The target is a PqqD family protein from the bacterium *Oscillospiraceae*, and the sequence used may be only one domain of it. Both chains are numbered sequentially as shown.

Target sequence: MMLPRSRHLSLKYKFVVREIDGTHVAVAVGKDNEKFNGMIKLNSSGFFIFNLLKNGDVDLDEIVSKLVEKYDVSAENATEVVNAFLDPFKKNNLLEE

Starting nanobody sequence: QVQLQESGGGLVQAGGSLRLSCAVSGSSLSKVSMDWYRQAPGKQRELVASLTIGGSTTYADSVKGRFTITRDNAKNTVYLQMNSLKPEDTAVYYCHATRGYGYNPLFSIAYWGQGTQVTVSS

Structure prediction before any mutation:
Amino acid sequence: MMLPRSRHLSLKYKFVVREIDGTHVAVAVGKDNEKFNGMIKLNSSGFFIFNLLKNGDVDLDEIVSKLVEKYDVSAENATEVVNAFLDPFKKNNLLEE
Amino acid sequence: QVQLQESGGGLVQAGGSLRLSCAVSGSSLSKVSMDWYRQAPGKQRELVASLTIGGSTTYADSVKGRFTITRDNAKNTVYLQMNSLKPEDTAVYYCHATRGYGYNPLFSIAYWGQGTQVTVSS
């Protein structure tokens, strides 16, 4: 029987990030580029979440708490924003689960 | 993964026509906005034509009235019809796709084709 997957969230691939005109652009490096060939264009709020995932060792509640602190929004609204970010990342196979 | 494969480039005399194709795999064409870019030797890559998901088109001033971007959702393919070609249109032409998630998304994902060479001789 397989164990439940970890609650910790992290990116499946290694990314390099460059800032271009206030937008952050992330591209998978090395062999990971063969597995994910897109360029992820992130606004400032998206980059905040992305960077937490890139650094790793974070769960959903921690990401929500950091958004509430940074943006002075309700936990309910922050949860919706985080899920709106994570759901497409899961569909694109970008999260280590 | 999303793949964009351009075809239809080649050598053509000034005044001639070419139709470029961009076959899309790994995503439905209905979920992405599509653009054509070109890059001439020694120049920066420039936007030539855009087609939004809603079907609105825009064109660079240098190609208006001569180039037409269209799509065929059933074939998952985007086209660039290029008429009245000039030597100045010589470039590598790239297909480009962008997918957003939501009305004002936190991120979008962009994909590029490898390009097809168009050469217009005098």
């Amino acid at each position: 029987m397989m164990l439940p997957r970890s609650r910790h969230l992290s990116l499946k691939y290694k990314f390099v990030v460059r800032e271009i005109d206030g937008t952050h652009v992330a591209v998978a490096v090395g062999k990971d580029n063969e597995k994910f060939n897109g360029m992820i264009k992130l606004n400032s709020s998206g980059f905040f979440i992305f960077n937490l995932l890139k650094n790793g060792d974070v769960d959903l509640d921690e990401i929500v708490s950091k958004l509430v602190e940074k943006y002075d929004v309700s936990a309910e609204n922050a949860t919706e924003v985080v899920n709106a970010f994570l759901d497409p990342f899961k569909k694109n196979n970008l999260l280590e689960e | 993964q999303v793949q964009l494969q351009e075809s239809g480039g080649g050598l053509v005399q000034a005044g001639g026509s070419l139709r470029l194709s961009c076959a899309v795999s790994g995503s439905s064409l209905s979920k992405v906005s599509m653009d054509w870019y070109r890059q001439a030797p020694g120049k920066q890559r420039e936007l030539v034509a855009s087609l939004t998901i809603g079907g609105s088109t825009t064109y660079a001033d240098s190609v208006k009235g001569r180039f037409t971007i269209t799509r065929d959702n059933a074939k998952n393919t985007v086209y660039l019809q290029m008429n009245s070609l000039k030597p100045e249109d010589t470039a590598v032409y790239y297909c480009h796709a962008t997918r957003g998630y939501g009305y004002n998304p936190l991120f979008s994902i962009a994909y590029w084709g490898q390009g097809t060479q168009v050469t217009v001789s005098s």

Every structure and every effect on binding described here was computed, and none was measured.

For this binder, T98E, G100A and N104R together were predicted to help binding. All three positions lie in CDR3, and none had held a steady contact with the target beforehand. In the new model E98 lay against the target's K41, a strand residue, and formed a salt bridge with it. A100 still made no steady contact, and R104 only brushed the target's N43. Elsewhere, the binder's I109 gained contact with N92, while L106 gave up S45 and G46. The likeliest source of the gain was the negative charge placed opposite a lysine, although the three changes were not separated. All three were carried forward, and this variant became the running best.

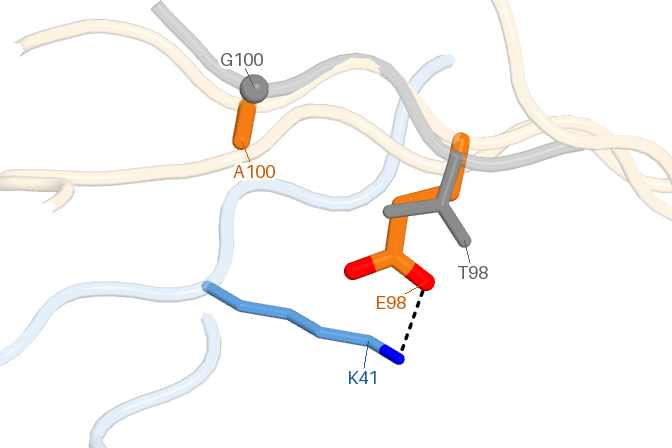
Close-up of T98E and G100A, with the old side chains in gray, the new ones in orange and the target's K41 in blue. These views use one predicted model apiece and draw its polar contacts as dashes; the text follows the consensus of the predictions, so the two can differ.

For the Y101W, F107I and A110Y variant, the interface with the target was predicted to bind far worse. In the running best, Y101 rested on the target's P88 and hydrogen-bonded to N92. F107 covered a greasy patch made of I40, L42, F85, P88 and F89, and A110 paired backbone to backbone with M39. All three residues belong to CDR3. The variant gave no reliable model of the complex, so its new contacts could not be read. One possible reason is size, since the large tyrosine ring at 110 replaced a very small side chain right beside the target's strand. The changes were made together, however, and the blame cannot be assigned. The running best was kept.

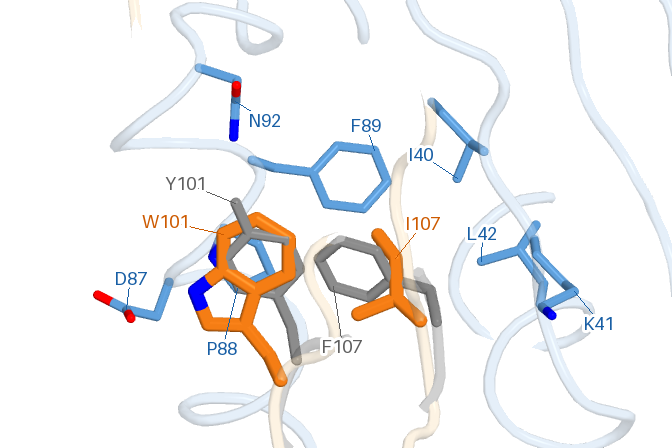
Close-up of F107I and Y101W, with the target's I40, K41, L42, D87, P88, F89 and N92.

A change was made to the binder: K31L in CDR1, together with Y103R in CDR3. The predicted outcome for binding was an improvement. Neither original residue had a steady contact with the target, and neither replacement acquired one. The contacts therefore leave this gain unexplained, and nothing shows which of the two changes mattered. Both were carried forward into a new running best.

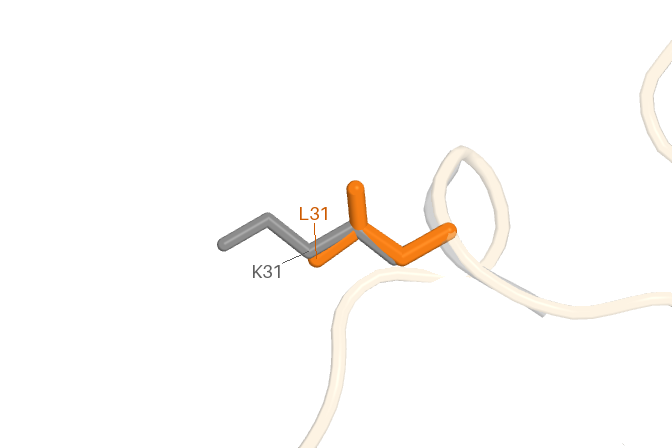
Close-up of K31L, where no target residue is close enough to be drawn.

For this binder, E98T and A110D together were predicted to hinder binding. The first change removed the glutamate that had lain against the target's K41 and bridged to it, and T98 made no steady contact in its place. The second put a new acid nearby: D110 kept the backbone pairing with M39, touched K41 and formed its own salt bridge there. L106 also regained S45 and G46. The attraction to K41 had thus been moved rather than lost, which suggests that an acid at 110 was a poorer arrangement than alanine at 110 with glutamate at 98. The running best stood.

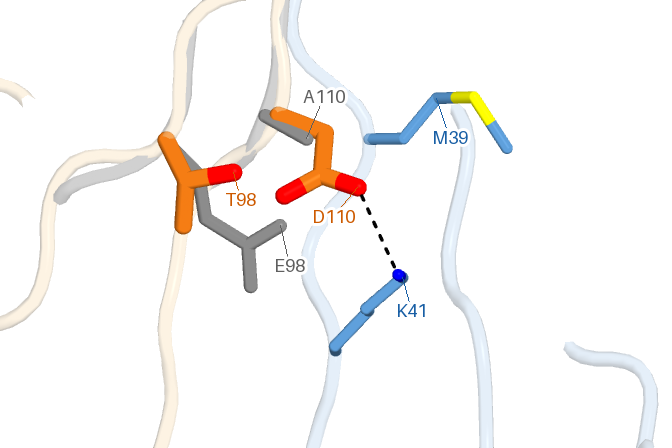
Close-up of A110D and E98T, with the target's M39 and K41.

For the Y101N, I109P and Y111F variant, the interface with the target was predicted to bind far worse. Before the changes, Y101 held P88 and N92, I109 lay against F36, G38 and N92, and Y111 covered N37 and G38. No trustworthy arrangement of the variant on the target emerged, so the fate of these contacts is unknown. Proline is rigid, and here it fell between S108 and A110, whose backbones both pair with the target; it may have disturbed that pairing. The other two changes could equally have contributed. None was kept.

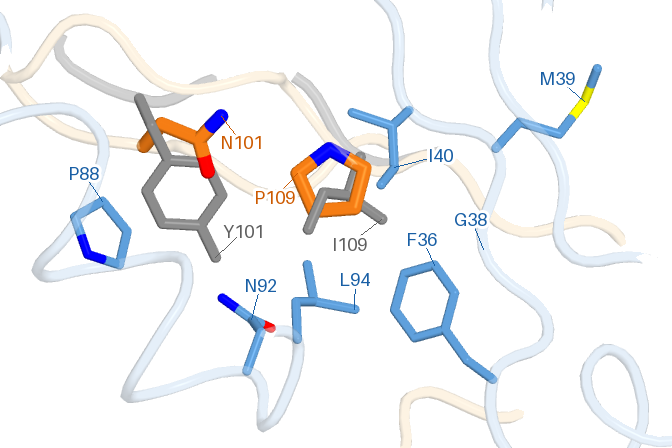
Close-up of I109P and Y101N, the variant laid onto the earlier design's pose, with the target's F36, G38, M39, I40, P88, N92 and L94.

A change was made to the binder: Y101I, L106Q and S108L, all in CDR3. The predicted outcome for binding was a large decline. Y101 had been in contact with P88 and N92. L106 had paired through its backbone with N43 while its side chain sat among V81, A84 and F85, and S108 had paired backbone to backbone with K41. The model of the variant was too uncertain to show what replaced them. Glutamine is polar where leucine is greasy, so it was probably a poor match for the hydrophobic surface around 106, though the other changes may also have cost binding. The running best was unchanged.

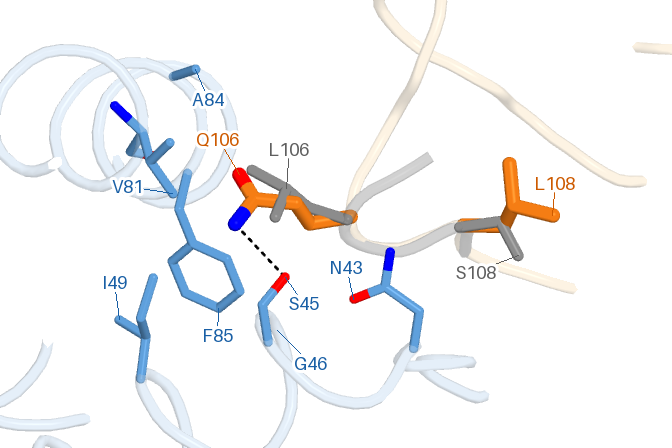
Close-up of L106Q and S108L, with the target's N43, S45, G46, I49, V81, A84 and F85.

For this binder, P105M, F107Y and A110I together were predicted to hinder binding strongly. This time the complex could be modelled, and many contacts survived. M105 kept the backbone hydrogen bond to N43 that P105 had made. Y107 stayed on I40, L42, F85 and F89, lost P88, and gained a side-chain hydrogen bond to the backbone of F85. I110 kept the pairing with M39 and also touched K41, and L106 gained S45. Against this, V2 lost its backbone bond to N37, Y101 lost its hydrogen bond to N92, and E98 no longer lay against K41. The added hydroxyl at 107 may have sat poorly in greasy surroundings, its new hydrogen bond notwithstanding, but the three changes were not tested apart. None was carried forward.

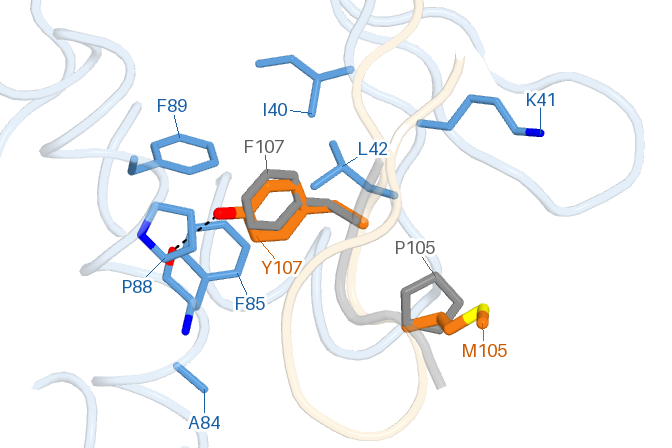
Close-up of F107Y and P105M, with the target's I40, K41, L42, A84, F85, P88 and F89.

For the H96E, S108K and I109F variant, the interface with the target was predicted to bind worse. H96 had scarcely met K41, whereas E96 formed a salt bridge with it. K108 preserved the backbone pairing with K41. F109 kept F36 and N92, reached I40 and L94, and let go of G38. Around them, L106 gained G46 but lost V81 and A84, A110 touched K41, W112 touched M39, and E98 lost its packing against K41. The decline despite an extra salt bridge may reflect the greasy contact that L106 gave up on the target's helices. The running best remained in place.

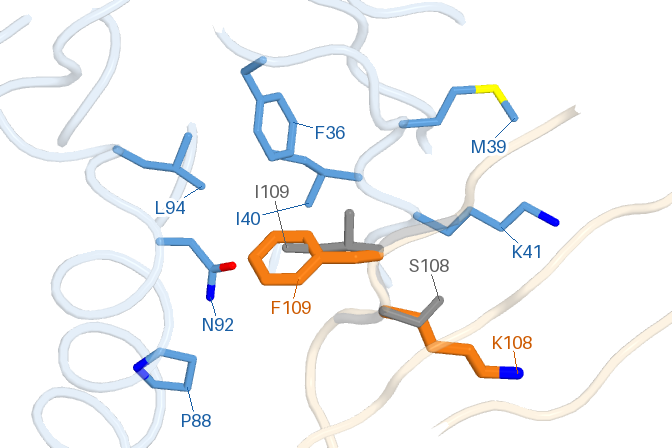
Close-up of I109F and S108K, with the target's F36, M39, I40, K41, P88, N92 and L94.

A change was made to the binder: A100G, F107V and S108T. The predicted outcome for binding was a decline. Position 100 had no steady contact before or after, and T108 paired with K41 through its backbone just as S108 had. The visible difference was at 107, where the smaller valine kept F85, P88 and F89 but no longer touched the strand residues I40 and L42. Q1 gained F36, E98 lost its packing on K41, and the binder's R99 came close to the target's K91, which carries the same charge. Valine's size explains the lost contacts, but not necessarily the decline, since three changes were made at once. None was kept.

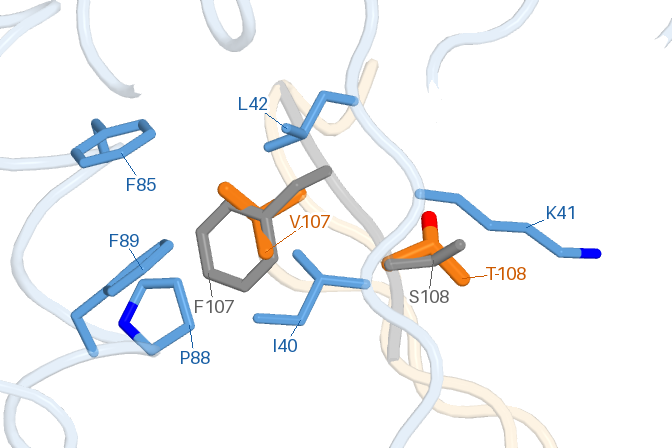
Close-up of F107V and S108T, with the target's I40, K41, L42, F85, P88 and F89.

For this binder, P105N, S108R and A110G together were predicted to hinder binding. All three positions held their backbone hydrogen bonds: N105 to N43, R108 to K41 and G110 to M39. The binder's R103 even gained a salt bridge with the target's E80, and L106 gained G46. The only loss was E98's packing against K41. These contacts do not clearly account for the decline; they show only that keeping the backbone bonds was not enough. The running best carried on unaltered.

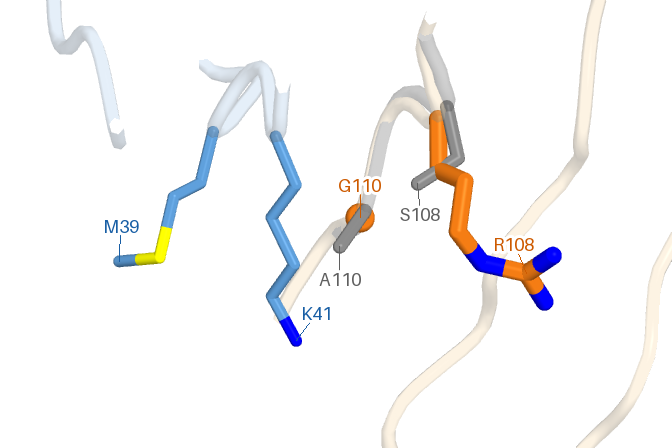
Close-up of S108R and A110G, with the target's M39 and K41.

For the L29I, V32Y and F107V variant, the interface with the target was predicted to bind better. Positions 29 and 32, in CDR1, touched the target neither before nor after. V107 again kept F85, P88 and F89 while giving up I40 and L42, and R99 again came near K91. Q1 lost its hydrogen bond to the backbone of K35, and I109 lost G38, but L106 gained S45 and G46. That extra contact for L106 may have offset the losses. F107V had also been part of a declining set, alongside A100G and S108T, so its effect seems to depend on its companions, and no single change here can take the credit. All three were carried forward into a new running best.

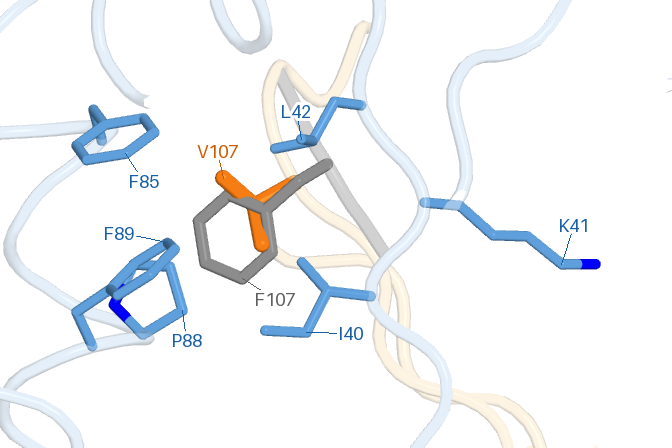
Close-up of F107V, with the target's I40, K41, L42, F85, P88 and F89.

A change was made to the binder: L106F, I109F and A110H. The predicted outcome for binding was a large decline. F106 kept the backbone pairing with N43, but its side chain met only A84 and F85, where L106 had met S45, G46, V81 and A84. F109 reached widely, over F36, I40, P88, F89, N92 and L94, and H110 kept its pairing with M39 while touching M39 and K41. V107 gained L42, and Q1 exchanged N37 for K35. E98, however, lost both its packing and its salt bridge with K41. The bulkier ring at 106 probably fitted its site less well than leucine, and the broad contact from F109 did not make up the difference. The running best was retained.

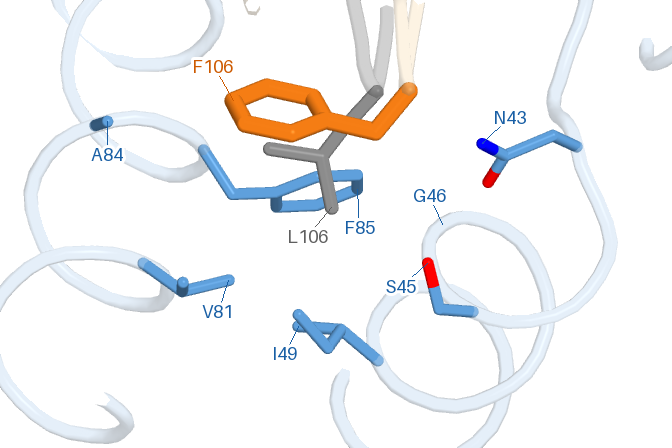
Close-up of L106F, with the target's N43, S45, G46, I49, V81, A84 and F85.

For this binder, E98D, L106I and V107I together were predicted to hinder binding strongly. D98 merely grazed K41, and the salt bridge was gone. I106 kept the backbone pairing with N43 and touched N43, G46 and F85, but lost S45, V81 and A84. I107 regained I40 and L42, stayed on P88 and F89, and lost F85. Isoleucine is as greasy as leucine but branches differently, so shape as well as greasiness may matter at 106. The shorter acid at 98 could also have contributed. None of the three was kept.

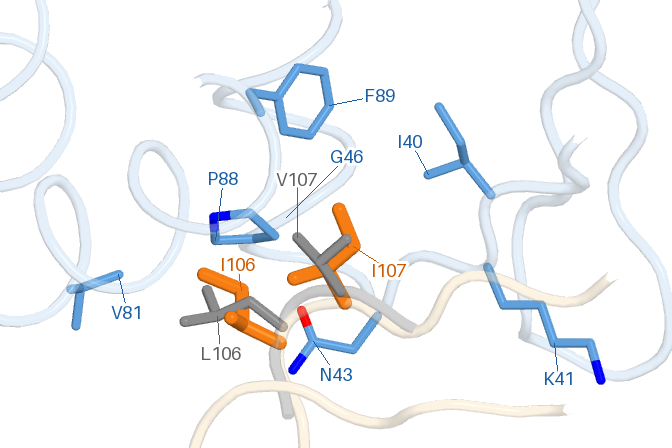
Close-up of L106I and V107I, with the target's I40, K41, N43, G46, V81, P88 and F89.

For the Y101M and S108D variant, the interface with the target was predicted to bind far worse. Y101 had supplied contact with P88 and a hydrogen bond to N92, and S108 its backbone pairing with K41. The variant could not be placed on the target with any confidence. Methionine has neither the aromatic ring nor the hydroxyl of tyrosine, which may explain part of the loss; the share due to D108 is unknown. The running best was not replaced.

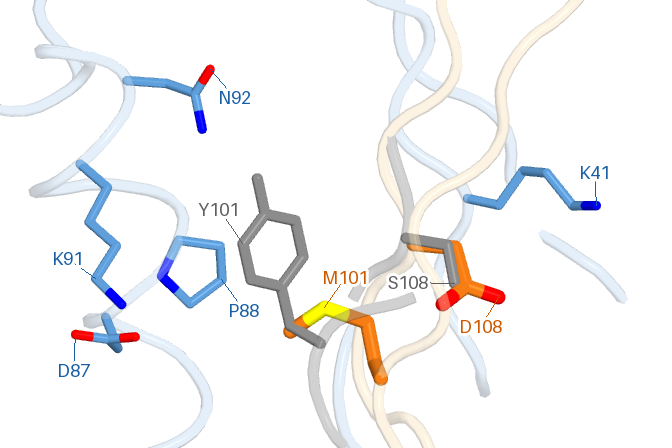
Close-up of Y101M and S108D, with the target's K41, D87, P88, K91 and N92.

A change was made to the binder: I29L in CDR1, T58N in CDR2 and E98T in CDR3. The predicted outcome for binding was no real change. Positions 29 and 58 had no steady contact in either version. T98 lost both the packing and the salt bridge that E98 had made with K41, Q1 lost N37, and I109 regained G38. The salt bridge may therefore have been worth little on balance in this context, unless one of the other changes masked its loss. With no gain to justify them, the changes were not adopted.

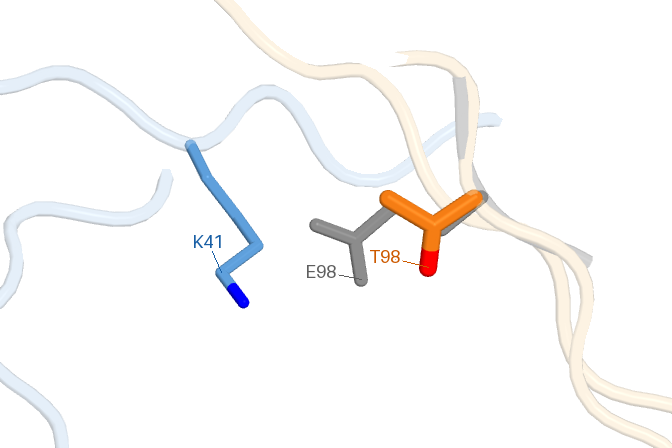
Close-up of E98T, with the target's K41.

For this binder, P105E, I109S and Y111F together were predicted to hinder binding strongly. P105 had given a backbone hydrogen bond to N43, I109 had covered F36 and N92, and Y111 had lain against N37 and G38. No dependable model of the variant was obtained. Serine is smaller and more polar than isoleucine, so it probably covered F36 less well, but the other two changes cannot be excluded as causes. The running best stayed as it was.

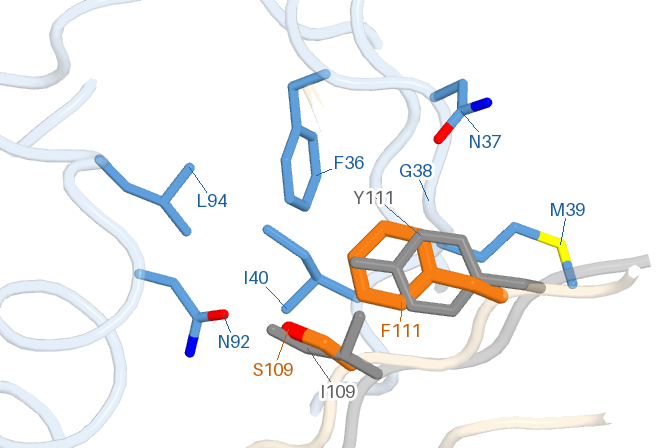
Close-up of I109S and Y111F, with the target's F36, N37, G38, M39, I40, N92 and L94.

For the Y101N, V107F and S108Q variant, the interface with the target was predicted to bind far worse. The modelled contacts gave little warning of this. N101 still touched P88 and hydrogen-bonded to N92, F107 recovered I40 and L42 while keeping F85, P88 and F89, and Q108 kept the backbone pairing with K41. Only E98's packing on K41 was lost. Asparagine lacks tyrosine's aromatic ring, which may have mattered at 101, but the contacts do not explain so large a decline. The changes were rejected.

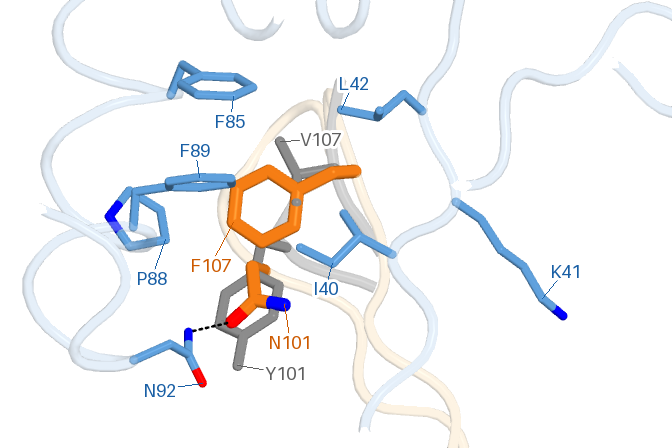
Close-up of V107F and Y101N, with the target's I40, K41, L42, F85, P88, F89 and N92.

The overall best was therefore the variant that had brought in L29I, V32Y and F107V on top of T98E, G100A, N104R, K31L and Y103R. It was predicted to bind far better than the starting nanobody.

Final nanobody sequence: QVQLQESGGGLVQAGGSLRLSCAVSGSSISLYSMDWYRQAPGKQRELVASLTIGGSTTYADSVKGRFTITRDNAKNTVYLQMNSLKPEDTAVYYCHAERAYGRRPLVSIAYWGQGTQVTVSS

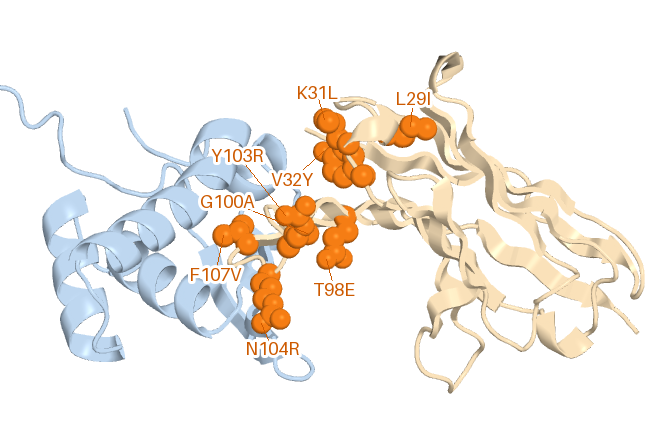
The whole final complex, with the target in pale blue, the binder in pale orange and the side chains that differ from the start as orange spheres.

Taken together, the predictions favor a binder that meets this target mainly through CDR3. At 101 they favor tyrosine, against P88 and N92: every set that replaced it, with tryptophan, asparagine, isoleucine or methionine, fell far behind. At 106 they favor leucine, set against S45, G46, V81 and A84, since the sets with glutamine, phenylalanine or isoleucine all did much worse. Position 107 needs a greasy side chain over F85, P88 and F89. Valine served in the best design and phenylalanine in the earlier ones, whereas the sets with isoleucine or tyrosine failed.

Isoleucine at 109, against F36 and N92, and tyrosine at 111, against N37 and G38, were also best left alone. Along the strand, S108 and A110 pair through their backbones with K41 and M39, and P105 bonds through its backbone to N43. No substitute at these three positions appeared in an improved design, even where the backbone bonds survived, and at 110 both bulky and charged side chains are best avoided. An acid at 98 suits K41, and glutamate came in with a gain, but its removal was once nearly neutral, so its value remains uncertain. The CDR1 changes at 29, 31 and 32 accompanied gains without touching the target, for reasons the contacts do not reveal. Because every round combined several changes, these preferences describe sets of changes more securely than single residues.